The binder covers a surface of the target, a MIP18 family-like domain-containing protein from Thermoanaerobacter, that mixes nonpolar and acidic side chains. It takes in the target's loop from Val34 to Asp41, a helical patch around Phe110 and Met113, and the carboxylates of Asp28, Glu78, Glu82 and Glu114 on its helices.

Target sequence: MESEEFLDFAPIKFVGIDDKEEQNRIIDVLMSVVDPEIGIDIINLGLVYEIHKEDNKLYIIMTLTALGCPLADVLSNEVKNEVLSIGDYSEVEVKIVYSPPWDHDRLSSFARMELGL

Starting binder sequence: SAERERRRFENALRRATFAKELALEQTEDEGIRRQLREAYDEARRRIERDPPERERYARRLLRAVRRIAAQ

Co-folded model of the target and the binder:
Amino acid sequence: MESEEFLDFAPIKFVGIDDKEEQNRIIDVLMSVVDPEIGIDIINLGLVYEIHKEDNKLYIIMTLTALGCPLADVLSNEVKNEVLSIGDYSEVEVKIVYSPPWDHDRLSSFARMELGL
Amino acid sequence: SAERERRRFENALRRATFAKELALEQTEDEGIRRQLREAYDEARRRIERDPPERERYARRLLRAVRRIAAQ
């Protein structure tokens, strides 16, 4: 049985955050960030690769499903705003990376069903 | 915007619905199955009665489904 302690989506590497409750709070707010072209949240799409905490600053390392997407700034701002809304972090930075390249194997079972895969 | 809010709600409700269906497929315990159905029905009633809060109710439904399924 999958619990709140287990991920049912692509794994996210947490650095500097060992507390499972803190990890889950961050994941939960990120599930509210929906890709407007696909209609599925960035967690279930597998776009988030790593989350690093240094002091009270967070760094969100994520990718996009298409290179050069004009939505990069919009999604980055939404990620920053949602994570800041938790109230525990002084700064949130989003880094868009293209390596490793996103792979459709990162889609959760929910995302696969929604996309008919 | 209103379009962004709609997408957030629809995504949250579809996620909760998927989780409920998966949990129903994975259990034969009629008590747990009844709790899953009741949680879903209550969330839908709250959404209907209070549309501005609909995303919040959909997110709470997912948490309730996960909690019930973990019993």

All structures and binding effects described here are computed, not measured. The 71-residue minibinder starts with its first and third helices against the target. Each variant is compared with the parent, the best design up to that point.

R15K+A70K is predicted to bind much more weakly. In the parent, Arg15 lies against target Met31 and Phe110, while binder Ala70 has no lasting contact. The variant cannot be placed reliably, and neither replacement can be singled out.

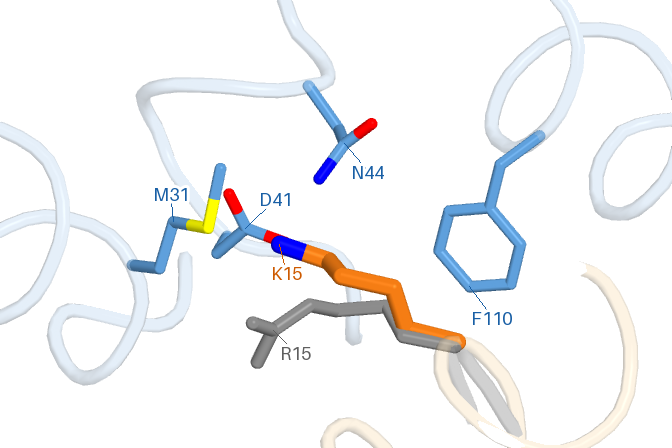
R15K overlaid on the parent's pose, with the old side chain gray, the new one orange and target Met31, Asp41 and Phe110 blue. In every panel, a dashed line is a polar contact in that particular model; only those that persist from model to model count as bonds in the text.

R7I is expected to reduce affinity sharply. Binder Arg7 rests on Pro36 in the target's loop, and with isoleucine the binding mode becomes uncertain. A shorter, branched side chain may be unable to reach the proline.

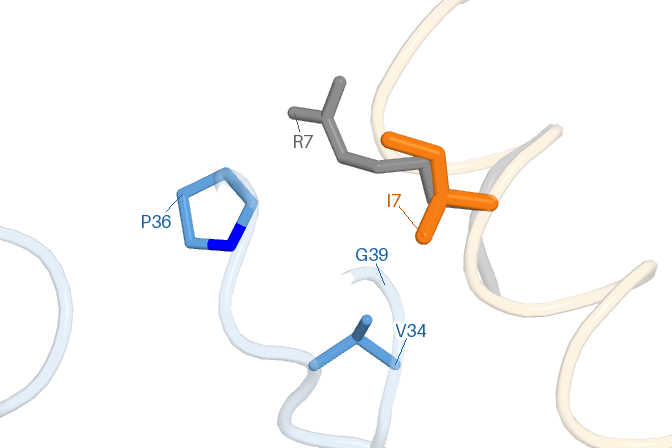
R7I on the parent's pose, near target Val34, Pro36 and Gly39.

F18V+R59K underperforms heavily in silico. The parent's Phe18 sits against target Ser109, Phe110 and Met113, and its Arg59 pairs with target Asp28. Valine offers less nonpolar surface and lysine keeps the charge with less reach, so either could explain the lack of a dependable pose.

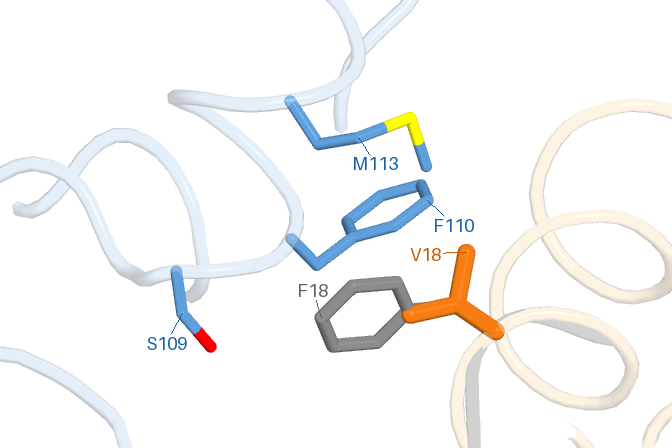
F18V on the parent's pose, beside target Ser109, Phe110 and Met113.

R8L+R14Y is predicted to destabilize the complex severely. Binder Arg8 forms salt bridges with target Glu78 and Glu82 and a hydrogen bond to the backbone of target Ser32. Binder Arg14 leans on target Phe110 and pairs with target Glu114. No clear pose emerges, plausibly because two charges facing an acidic surface are gone.

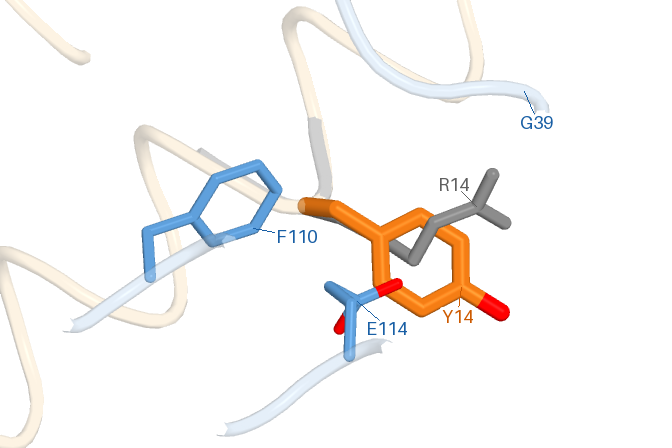
R14Y on the parent's pose, with target Gly39, Phe110 and Glu114.

By the score, F18L+R66K is far inferior. Leucine removes the binder's ring beside target Phe110, while lysine replaces an arginine that only grazes target Asp8 and Met31. The former seems the greater disturbance, though there is no reliable model to confirm it.

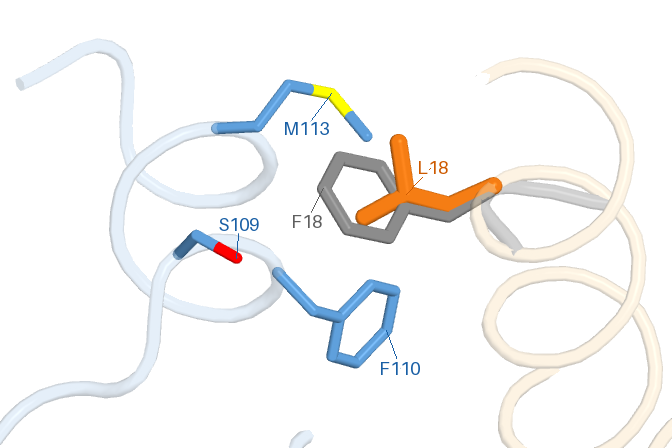
F18L overlaid on the parent's pose, facing target Ser109, Phe110 and Met113.

Much weaker binding is predicted for R8N+F18T. Asparagine cannot reproduce the salt bridges of binder Arg8, and threonine is a small, polar substitute for binder Phe18. Both ends of the first helix's contact strip probably suffer, and the placement is unresolved.

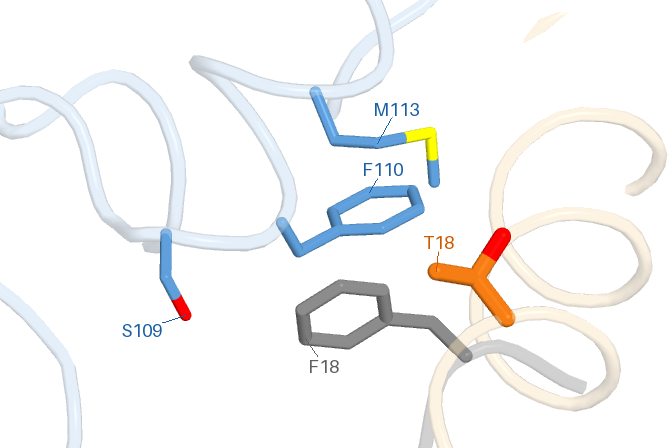
F18T on the parent's pose, next to target Ser109, Phe110 and Met113.

R66W+A69I is expected to reduce affinity greatly. In the parent, Arg66 just brushes the target and Ala69 makes no consistent contact. Added bulk or lost charge on the third helix could matter, but these sparse contacts do not explain why the pose becomes uncertain.

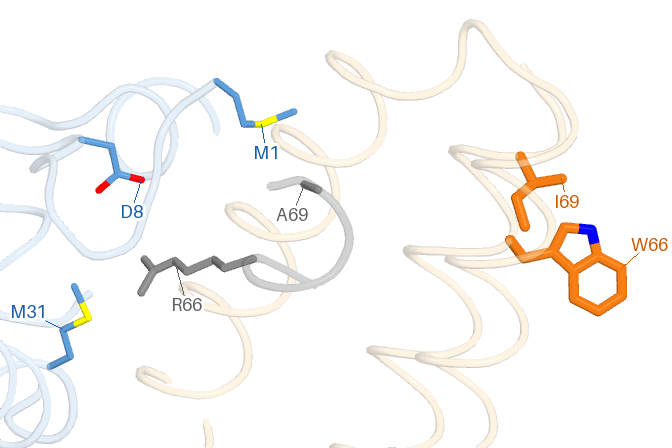
R66W+A69I on the parent's pose, near target Met1, Asp8 and Met31.

In silico, E10R underperforms by a wide margin. Binder Glu10 has no steady partner on the target, and the variant lacks a trustworthy pose, so contacts offer no explanation. An acidic target evidently does not reward every added positive charge.

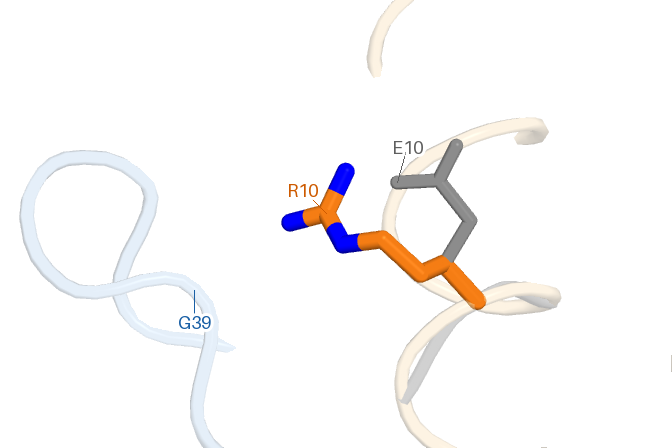
E10R on the parent's pose, with target Gly39.

F18L alone is predicted to destabilize the complex strongly. Leucine is still hydrophobic, yet the binder no longer settles clearly against target Ser109, Phe110 and Met113. This suggests that the patch needs the size or flat face of an aromatic ring.

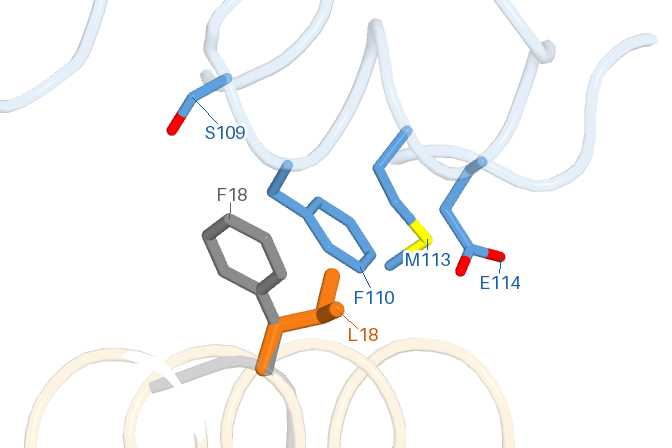
F18L on the parent's pose, among target Ser109, Phe110, Met113 and Glu114.

R59H+A69G is inferior by the score. Histidine, short and mostly neutral, is unlikely to keep the salt bridge from binder Arg59 to target Asp28, and glycine may loosen the third helix. The modelled placement is too doubtful to distinguish these possibilities.

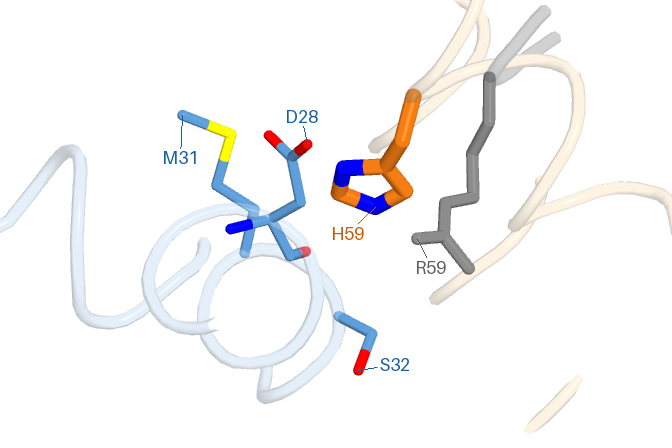
R59H beside target Asp28, Met31 and Ser32.

R60E+R63H is predicted to bind far more tightly and becomes the parent. Binder position 60 has no steady contact before or after, and His63 only skims target Asp28, where arginine made a salt bridge. The gains lie elsewhere, as binder Ala19 and Leu22 now meet target Phe6. Thinning a cluster of arginines may let the binder seat differently, but the credit belongs to the pair.

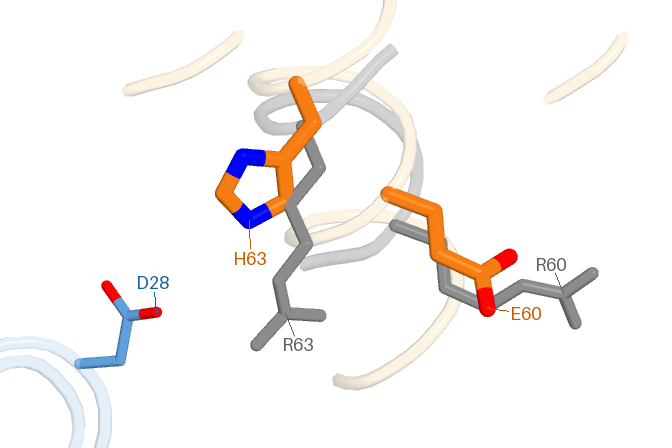
R60E+R63H with target Asp28.

R15K+L22H is expected to enhance affinity, and both replacements are carried forward. Binder Lys15 retains arginine's contact with target Phe110 and salt bridge to target Asp41, and hydrogen-bonds to the backbone of target Met31. Binder residue 22 switches from target Phe6 to Glu5, and binder Arg4 gains a salt bridge to target Glu82. The contrast with R15K+A70K may reflect the accompanying replacement or the different parent.

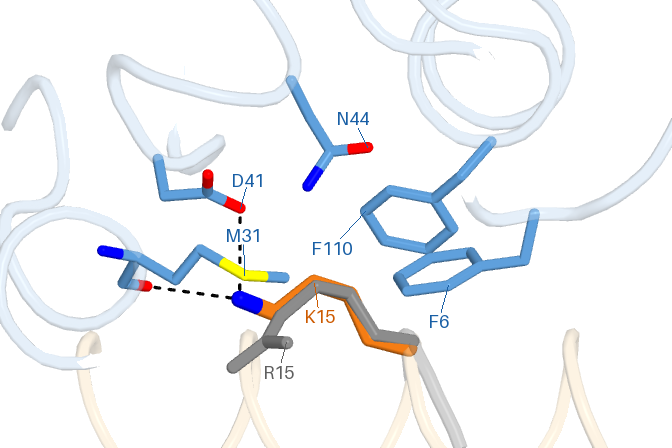
R15K among target Phe6, Met31, Asp41, Asn44 and Phe110.

R4M+K15R underperforms badly in silico. Binder Met4 scarcely reaches target Glu78, giving up salt bridges to it and to target Glu82. Binder Arg15 lacks lysine's backbone hydrogen bond, and binder Arg8 loses its packing against target Ser32. Since earlier parents accommodate Arg15, the lost charge at position 4 is a plausible main cause, though it is not isolated.

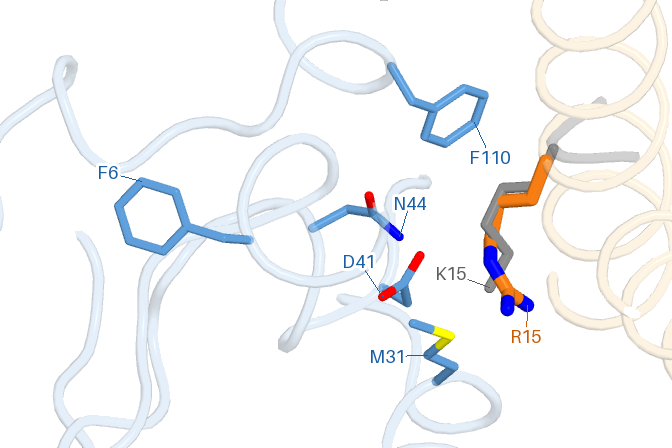
K15R with target Met31, Asp41 and Phe110.

A large reduction in affinity is expected from N11S+R14E. The parent's Asn11 nestles against target Val34, Ile40 and Asp41, a space serine would fill less well. Glutamate at binder position 14 would face target Glu114 with a like charge in place of a salt bridge. No convincing pose results.

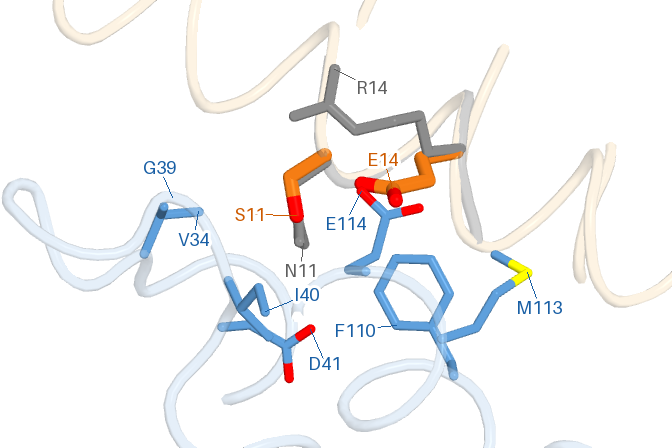
N11S+R14E on the parent's pose, near target Val34, Ile40, Asp41, Phe110 and Glu114.

K15L is predicted to stabilize the complex and is kept in the parent. Leucine gives up lysine's bonds to target Met31 and Asp41 but stays against target Phe110, while binder His22 moves from target Glu5 to Phe6. Partly burying a charge costs hydration, so a nonpolar side chain may suit this spot even with fewer polar contacts.

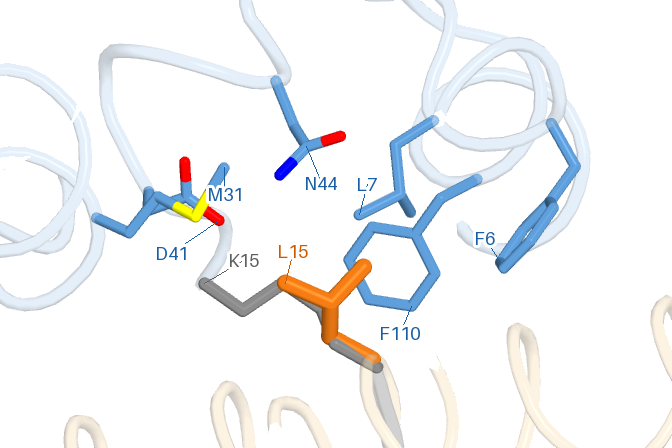
K15L among target Phe6, Leu7, Met31, Asp41 and Phe110.

N11H+R14A is far inferior by the score. Binder His11 keeps the loop contacts and a hydrogen bond to target Asp41, and also reaches target Phe110, but loses asparagine's bond to the Asp41 backbone. Binder Ala14 still touches target Phe110 yet cannot pair with target Glu114. Either missing polar link could account for the drop.

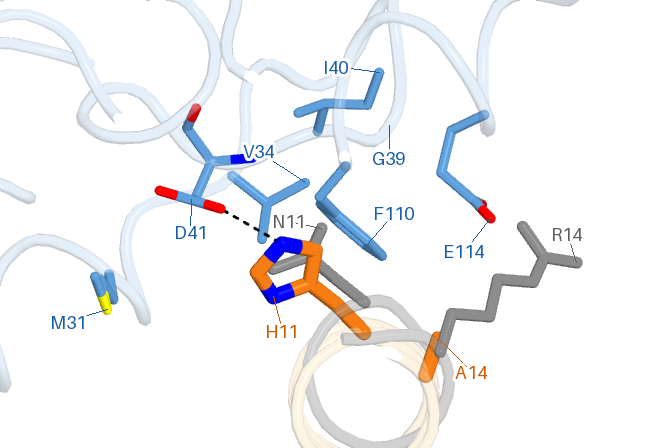
N11H+R14A with target Val34, Ile40, Asp41, Phe110 and Glu114.

L15I+A70F is predicted to bind more weakly. Binder Ile15 adds target Met31 to its contact with Phe110, and binder Phe70 lies against target Ser3 and Phe6, where alanine hardly met Ser3. Binder Arg14, however, loses its packing on target Glu114. The extra contacts may come at a cost in fit, or isoleucine may suit the helix less well.

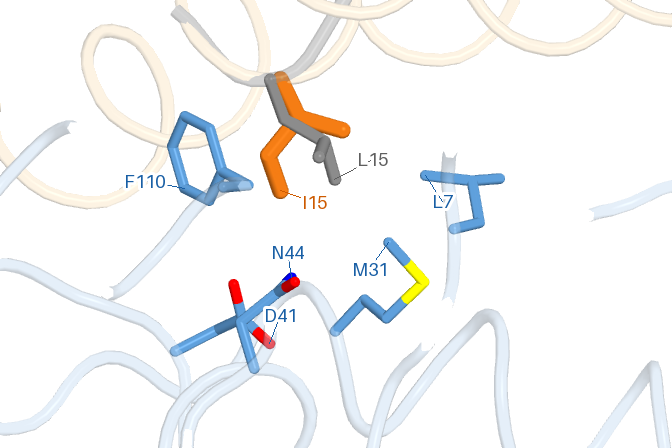
L15I beside target Leu7, Met31, Asp41 and Phe110.

R8E+R66L is predicted to destabilize the complex greatly. In this parent, Arg66 lies along target Glu4 and Leu7 and pairs with target Asp28, while binder Arg8 holds target Ser32 and Glu82. Removing one charge and reversing the other probably forfeits both salt bridges, and the variant has no well-defined pose.

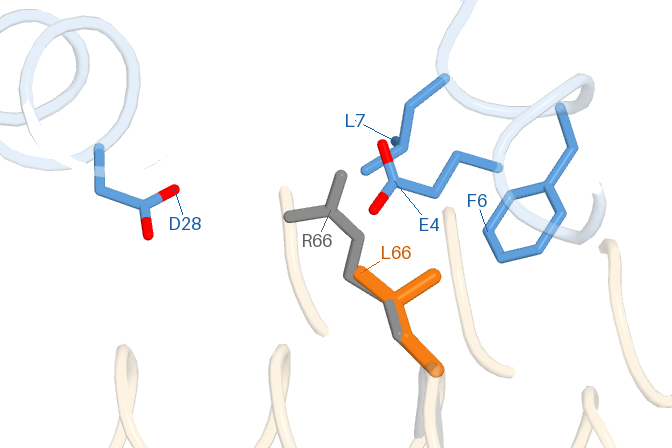
R66L on the parent's pose, near target Glu4, Phe6, Leu7 and Asp28.

The best design overall is the K15L variant, which differs from the start by R15L+L22H+R60E+R63H and is predicted to bind far more tightly than it, with a confidently modelled interface.

Final binder sequence: SAERERRRFENALRLATFAKEHALEQTEDEGIRRQLREAYDEARRRIERDPPERERYARELLHAVRRIAAQ

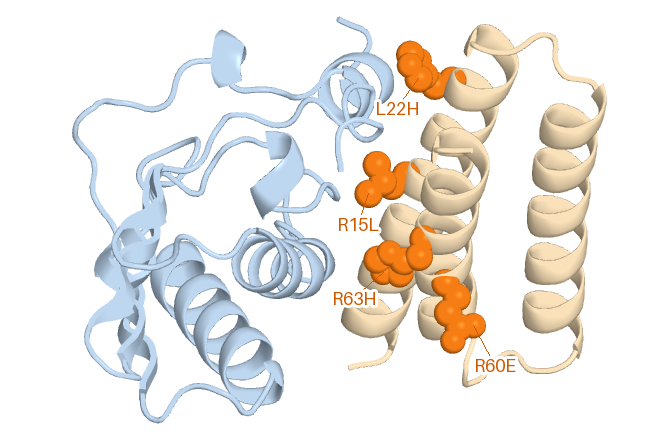
The final complex, with the target pale blue, the binder pale orange and side chains that differ from the start as orange spheres.

The predictions favor a binder whose first helix carries a nonpolar centre, with aromatic Phe18 against target Phe110 and Met113, and Leu15 beside it on the binder. They also favor binder Asn11 hydrogen-bonded to target Asp41 and a long Arg7 over target Pro36. Around these, binder arginines 4, 8, 14 and 66 pair with target Glu78, Glu82, Glu114 and Asp28 respectively, although their importance is inferred from double replacements. Binder Arg59 bonds to the backbone of target Asp28, and binder Ala19, His22 and Ala69 gather around target Phe6, a contact site that appears once the binder carries Glu60 and His63 together.

The changes to avoid, on these predictions, are shrinking binder Phe18, swapping Arg7 for a short branched residue, and neutralizing or reversing the charges at binder positions 4, 8, 14 and 66. Arginine at binder position 10 is also disfavored, as are the combinations that add bulk at 69 or 70.